A binder at this site on molybdenum cofactor biosynthesis protein MoaE, from a Thermoplasmata archaeon, faces a chemically mixed surface. Leucine, proline and tryptophan side chains lie beside acidic helical residues, with an arginine-rich strand nearby. The problem is to cover nonpolar surface while leaving charged groups with either water or a suitable partner.

Target sequence: MSPVQALKELGAPGLGGIVLFVGRVRPDRTRLGRVRALTYESHRALALEEFRALEAEARERYEVGRIVIWHRIGTVPVAEPSVVIGAASAHRRAAFDATSMLIERLKSDVPLWKSERVRPGRPLRRRPSRGPARSAG

Starting minibinder, 82 residues: MKVREYRIRMPEEDFKEFWRKYKGKVYLNPEDPTGESVRIKKMSLKDNGEVEFEVDVPASEKLEFVLLPDGKKVEVEEIEVN

In silico complex, binder last:
């Protein structure tokens, strides 16, 4: 997954506006220590179905020519990109609006779950009170 | 804050229909999809073709069942949490 490759995929004659969002794993502090990685799990078939539906909706609502929705599965170390979302359009407003919509809808509609790793490859053991958004049993 | 943890099991095809309608939200009153909801916190696909998923519900509340889009009720299992 490369943000530079996403920019190349979005480029086309007549598409003068490109907006790209890159989500990188942050070293947030938890009660078990600092996050070193996130592990992403997904229902893969549903996630792909939702990606296609979101792309179709963005094209229907906005004047966009190209769209990228890329998300990693598995363990992603701190500072690495986990998600790249972008849109290209003739004029910048459509690219901003589509990218913003896709970011929010990915969080709400796509069956993706994350769990924090305080050390790479080691799941969180306890929880419960208010564990991270994703917990590993 | 204390929570009640619930586990729900259903065939994978039922889970897909559930997800398509509710997008990972589980409503505390299943017949009122405009009310209070919680989100699925994890999911696994079992070898027998069933999906198992879990939610945390505030301890002052309870979850009795979930509804599939066709109206079928799916029972929930409360799990003790620490």
């Amino acid at each position: 997954m490369s943000p530079v490759q996403a920019l190349k995929e979005l480029g086309a004659p007549g598409l003068g506006g490109i907006v790209l969002f890159v989500g990188r794993v942050r070293p947030d502090r938890t009660r078990l220590g600092r996050v070193r990685a996130l592990t992403y799990e997904s229902h893969r078939a549903l996630a792909l179905e939702e990606f296609r539906a979101l792309e179709a909706e963005a094209r229907e609502r906005y004047e966009v020519g190209r769209i990228v929705i890329w998300h990693r599965i598995g363990t992603v170390p701190v500072a690495e990109p986990s998600v790249v979302i972008g849109a290209a359009s003739a004029h910048r407003r459509a690219a901003f609006d589509a990218t913003s919509m896709l970011i929010e809808r990915l969080k709400s509609d796509v069956p993706l779950w994350k769990s924090e790793r305080v050390r790479p490859g080691r799941p969180l053991r306890r929880r419960p009170s208010r564990g991270p958004a994703r917990s590993a049993g | 804050m204390k929570v009640r943890e619930y586990r729900i099991r259903m065939p994978e095809e039922d889970f897909k229909e559930f997800w398509r309608k509710y997008k990972g939200k589980v409503y505390l009153n299943p017949e009122d999809p405009t009310g209070e909801s919680v989100r699925i916190k994890k999911m696994s696909l079992k070898d027998n073709g069933e999906v198992e998923f879990e939610v945390d519900v505030p301890a002052s509340e309870k979850l009795e069942f979930v509804l599939l889009p066709d109206g079928k009720k799916v029972e929930v299992e409360e799990i003790e949490v620490n």

All structures and effects of substitutions described here were predicted computationally, and none was measured.

## Step 1: F15M and R39H

The F15M/R39H variant showed a large loss in predicted affinity relative to the starting design. Binder F15, in the first helix, had rested against target H43 and L46, while R39, in the third strand, had hydrogen-bonded to the backbone of target S108. The variant could not be placed reliably. Losing the flat ring or the arginine's reach could each have been responsible.

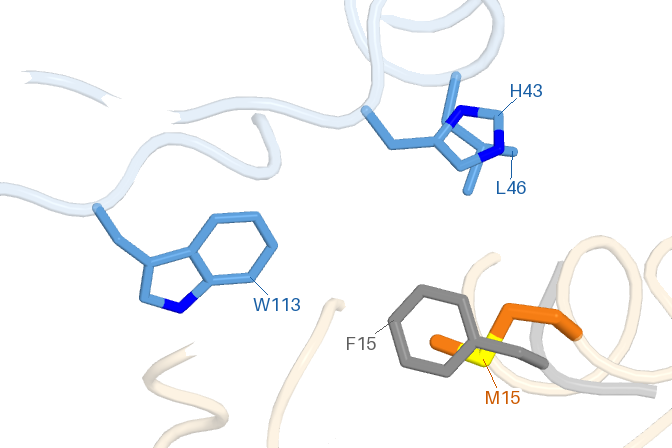
F15M is shown with target H43, L46 and W113, with the old side chain gray, the new one orange and target residues blue. In every panel, a dashed line is a polar contact in that particular model; the text goes by what most predictions agree on, which may be fewer bonds.

## Step 2: R20N and I40G

With R20N and I40G, modelled binding appeared greatly diminished, and no dependable bound arrangement emerged. Binder R20 had formed a salt bridge from the helix to target E49. Binder I40, in a loop, had met target W113 through both packing and a backbone hydrogen bond. Asparagine lacks the charge, and glycine removes the side chain while loosening the backbone, so either could have hurt.

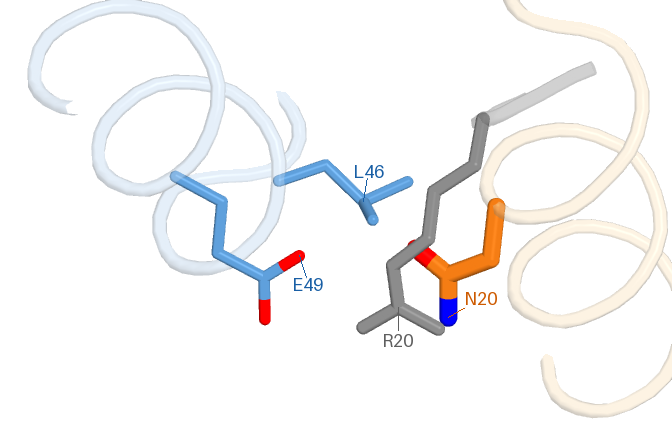
R20N is shown beside target L46 and E49.

## Step 3: E12D and K16M

The prediction was that E12D and K16M together strengthened binding. Both lay in the binder's helix and kept their partners: D12 still hydrogen-bonded to target H43, and M16 lay against target H43 and L46. Methionine may suit the leucine better than a charged lysine does, and the shorter aspartate may hold its bond with less flexibility, but neither was tested alone. The pair was carried forward as the best design so far.

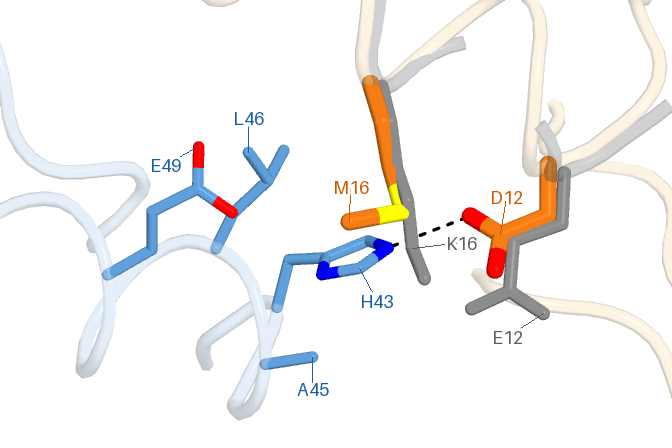
K16M and E12D are shown with target H43, A45, L46 and E49.

## Step 4: W19R and K42M

Predicted binding for W19R with K42M was far worse than for the best design so far. Binder W19 had reached from the helix across target L46, E50, D109, V110, P111 and W113, also hydrogen-bonding to the D109 backbone. Binder K42, in the fourth strand, had only grazed target W113. The variant had no trustworthy placement. Putting a charge where a broad ring had covered largely nonpolar surface seemed the likelier cause.

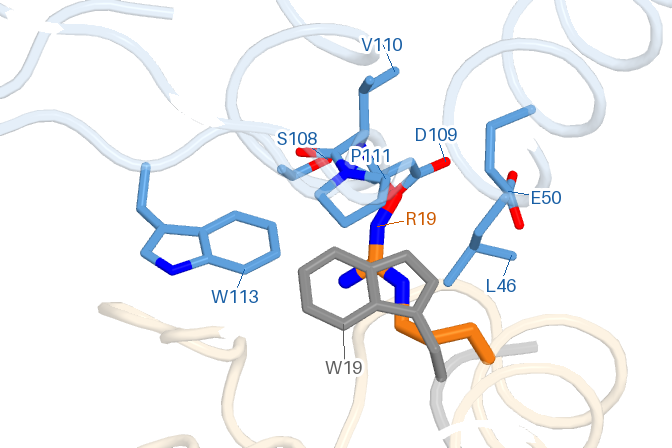
W19R is shown among target L46, E50, S108, D109, V110, P111 and W113.

## Step 5: W19Y and K23R

Built from the best design so far, the W19Y/K23R variant was predicted to be the weaker binder. Binder Y19 kept the bond to the target D109 backbone and still touched L46, P111 and W113, but no longer packed against E50, D109 or V110. In the binder's adjoining loop, R23 preserved the salt bridge to target E50 and traded packing on D109 for a bond to its backbone. Binder M43 also gained contact with target S42. The smaller ring probably gave up more than these additions returned.

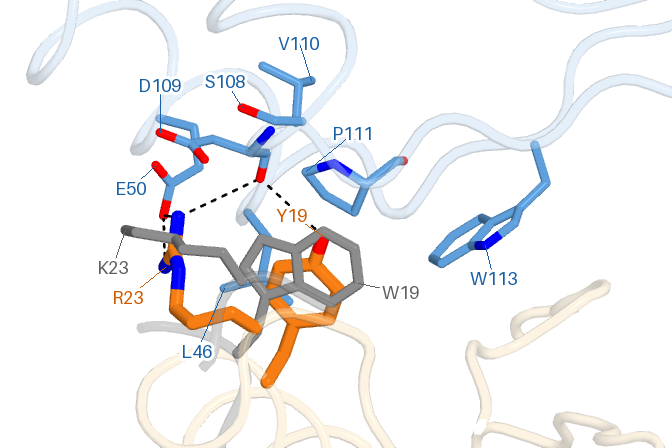
W19Y and K23R are shown with target L46, E50, S108, D109, V110, P111 and W113.

## Step 6: M16E and D70N

In silico, affinity declined sharply with M16E and D70N. Binder E16 still lay against target H43 and L46, while loop position 70 had no lasting contact in either form. Binder R20 gained packing on target L46, and binder K23 lost its packing on target D109. A carboxylate beside a leucine, near the acidic target E49, was a plausible source of the penalty.

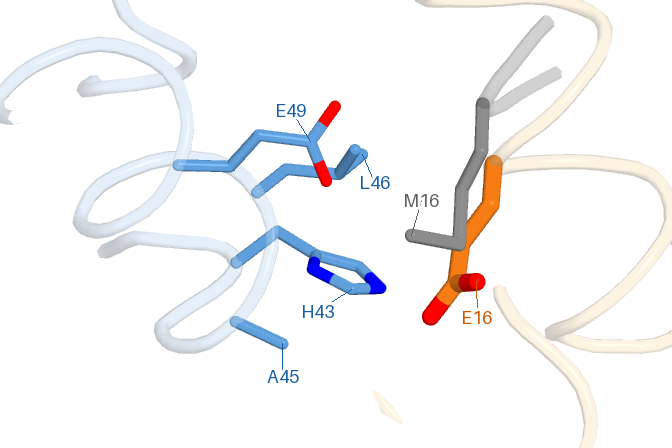
M16E is shown with target H43, A45, L46 and E49.

## Step 7: E5W and M43Y

The E5W/M43Y variant gave a gain in computed affinity. In the binder's fourth strand, Y43 kept methionine's contacts with target H43 and W113 and added S42. Binder W5, in the first strand, just brushed target R126, where glutamate had made no steady contact. The binder shifted, its W19 gaining a hydrogen bond to target E50 while its W19 and K23 stopped packing on target D109. An aromatic ring may fit well beside histidine and tryptophan, though the credit belonged to the pair. Both substitutions joined D12 and M16 in the best design so far.

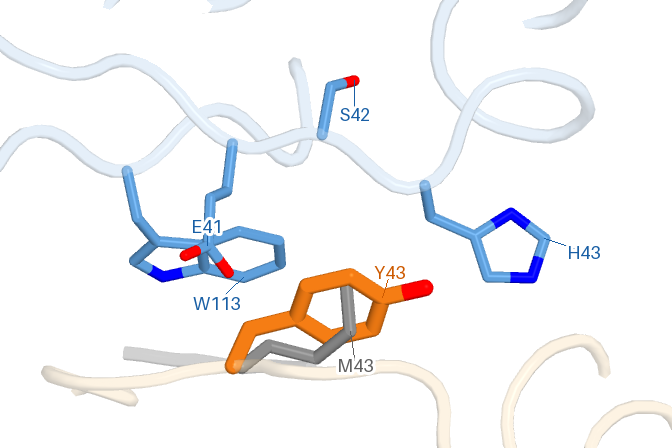
M43Y is shown with target E41, S42, H43 and W113, with the old binder laid onto the new pose.

## Step 8: W5Y and Y43K

In the presence of W5Y and Y43K, predicted binding appeared much diminished. Binder Y5 lost the glancing contact with target R126. Binder K43 still touched target H43 and W113 and hydrogen-bonded to the S42 backbone. The binder moved, restoring the packing on target D109 and losing the bond from its W19 to target E50. The result was consistent with a preference for a ring over a charged chain at position 43.

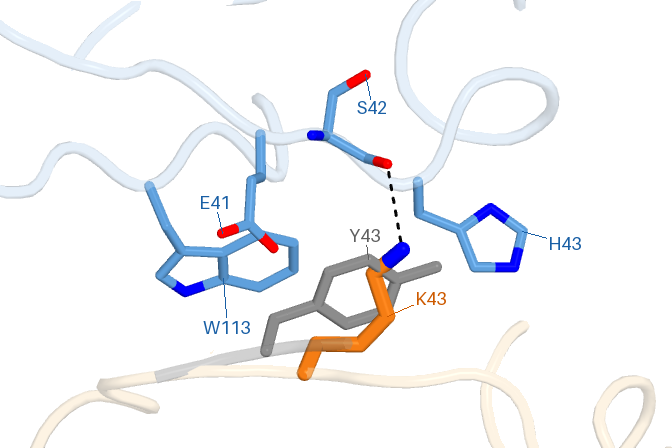
Y43K is shown with target E41, S42, H43 and W113.

## Step 9: R7E and D12F

R7E and D12F were predicted to weaken binding greatly. Binder R7, in the first strand, had hydrogen-bonded to the backbone of target R126, and binder D12 had both touched and hydrogen-bonded to target H43. No convincing complex was obtained. Phenylalanine cannot replace aspartate's hydrogen bond, and glutamate cannot donate one as arginine does, so two polar attachments may have failed together.

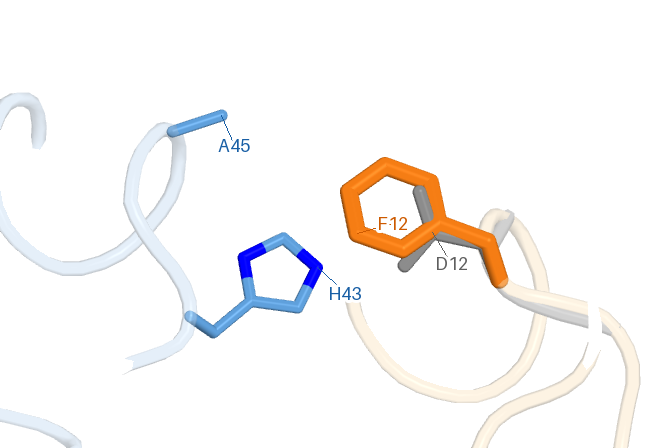
D12F is shown near target H43 and A45, with the variant laid onto the earlier design's pose.

## Step 10: R20Y and E77Q

Computed binding for R20Y with E77Q fell far below that of the best design so far. Binder Y20 lay against target L46 and E49, replacing the E49 salt bridge with a hydrogen bond. In the binder's last strand, Q77 lost glutamate's contact with target P128. The pose changed, breaking the bond from binder W19 to the target D109 backbone and the bridge from binder K23 to target E50. Added packing apparently could not offset these losses.

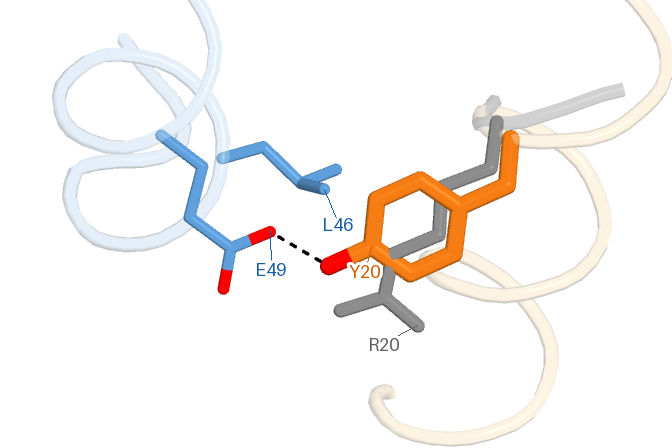
R20Y is shown beside target L46 and E49.

## Step 11: F15Q and K42V

Made from the best design so far, the F15Q/K42V variant was modelled as much the weaker binder. Its position on the target was unresolved. Binder F15 had covered target H43 and L46, and binder K42 had leaned on target R126 despite their like charges. Any relief of that repulsion was evidently insufficient. As in step 1, losing the phenyl ring was a reasonable but unisolated explanation.

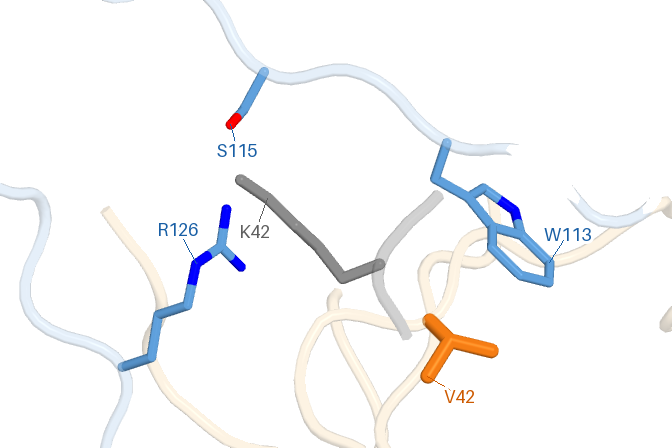
K42V is shown with target W113, S115 and R126, with the variant laid onto the earlier design's pose.

## Step 12: M16L and E77F

In silico, the affinity of the M16L/E77F variant dropped steeply. Binder L16 kept the contacts with target H43 and L46, but binder F77 made no steady contact with target P128, and binder W19 lost its bond to the target D109 backbone. Branched leucine may fit less easily than flexible methionine, although the contacts did not reveal which substitution mattered.

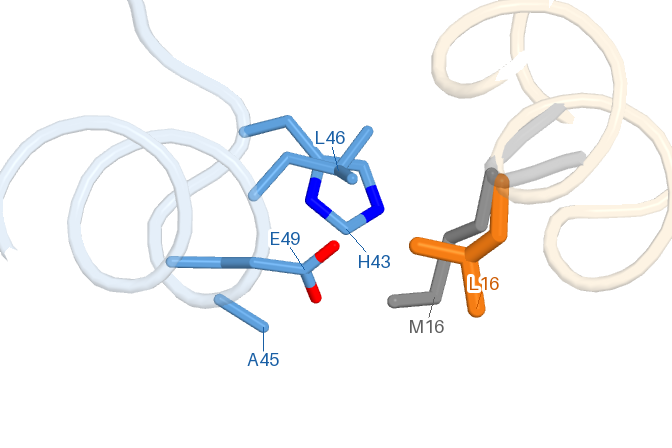
M16L is shown with target H43, A45, L46 and E49.

## Step 13: R39Q and E78Q

The R39Q/E78Q variant showed a loss in predicted affinity. Binder R39 had only skimmed target S108, whereas binder E78, in the last strand, had used its backbone to hydrogen-bond with target S129. Neither glutamine held a contact. As the binder shifted, its D12 lost packing on target H43 and its W19 lost the bond to target E50. Since glutamine has the same backbone, the effect at position 78 was presumably indirect.

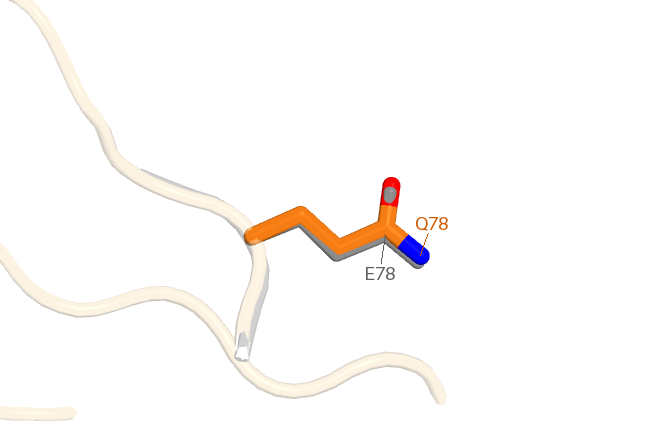
E78Q is shown with the old binder laid onto the new pose and no target residue close enough to draw.

## Step 14: R7F and E54P

With R7F and E54P, modelled binding appeared severely reduced. Both binder positions had held target R126, R7 through a bond to its backbone and E54, in the fifth strand, through a salt bridge. Neither replacement kept contact, and proline may also have disturbed the strand. The binder shifted, with the same changes at target D109 and E50 as in step 8.

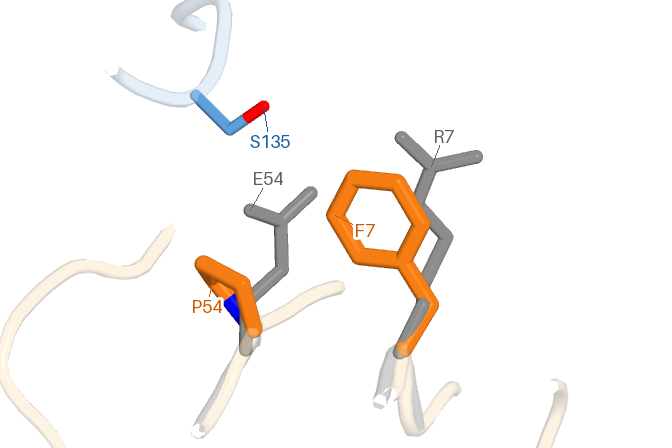
R7F and E54P are shown with target S135, with the old binder laid onto the new pose.

## Step 15: I40Y and N82D

The prediction for I40Y with N82D was much weaker binding. Binder Y40 still touched target W113 but lost the backbone hydrogen bond to it. At the binder's C terminus, D82 lost asparagine's backbone pairing with target R125. The pose moved, and binder D12 stopped packing on target H43. The bulkier ring may have displaced the loop, though the terminal change could also have contributed.

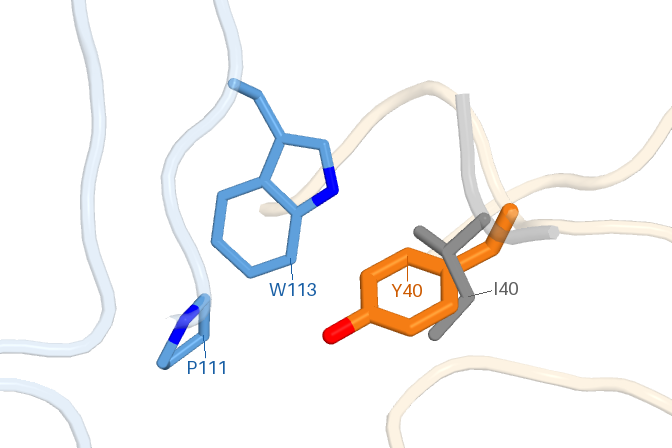
I40Y is shown with target P111 and W113.

## Step 16: M16K and E77R

Expected binding for M16K with E77R was worse than for the best design so far. Binder K16 still met target H43 and L46, while binder R77 lost the contact with target P128. The binder shifted and its W19 no longer bonded to target E50. The result agreed with step 3 in suggesting methionine over lysine, again with a second substitution involved.

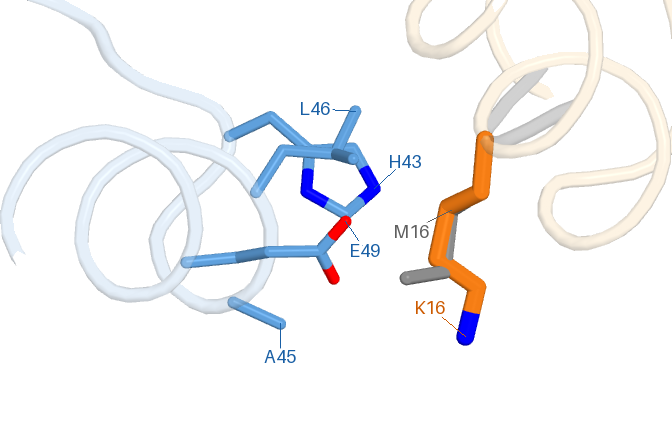
M16K is shown with target H43, A45, L46 and E49.

## The resulting design and the site's preferences

The best design overall came from step 7 and carried E5W, E12D, K16M and M43Y. It was predicted to bind far better than the start, with a confidently modelled interface.

Final sequence: MKVRWYRIRMPDEDFMEFWRKYKGKVYLNPEDPTGESVRIKKYSLKDNGEVEFEVDVPASEKLEFVLLPDGKKVEVEEIEVN

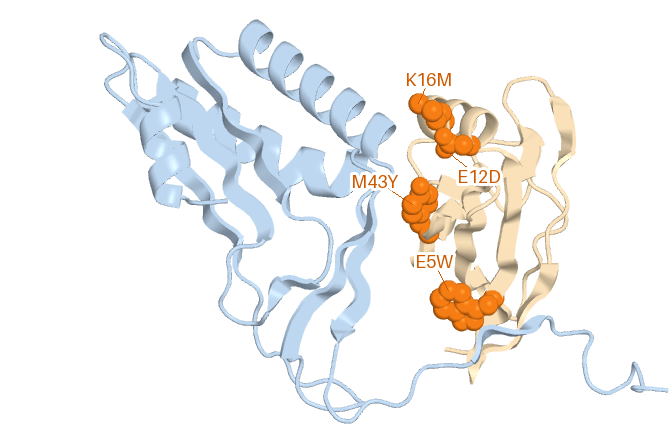
The final complex is shown with the target pale blue, the binder pale orange and side chains that differ from the start as orange spheres.

The predictions favored a binder helix presenting F15 and M16 to target H43 and L46, and a tryptophan at 19 spanning target L46, V110, P111 and W113. Binder I40 and an aromatic Y43 completed the cover of target W113. Around this core, they favored polar partners: binder D12 for target H43, and positive side chains at binder 20 and 23 for target E49 and E50. Along the target's arginine-rich strand, binder R7 and E54 held target R126, while binder residues 77 to 82 ran beside target residues 124 to 129, alternating side-chain packing with backbone hydrogen bonds.

Because substitutions always came in pairs, each single-position preference remained an inference. The predictions disfavored variants that removed the rings at binder 15 or 43, shrank or charged 19, put a charged or branched residue at 16, neutralized 20, or placed glycine or tyrosine at 40. They also favored leaving the last strand and the polar grip of positions 7 and 54 intact.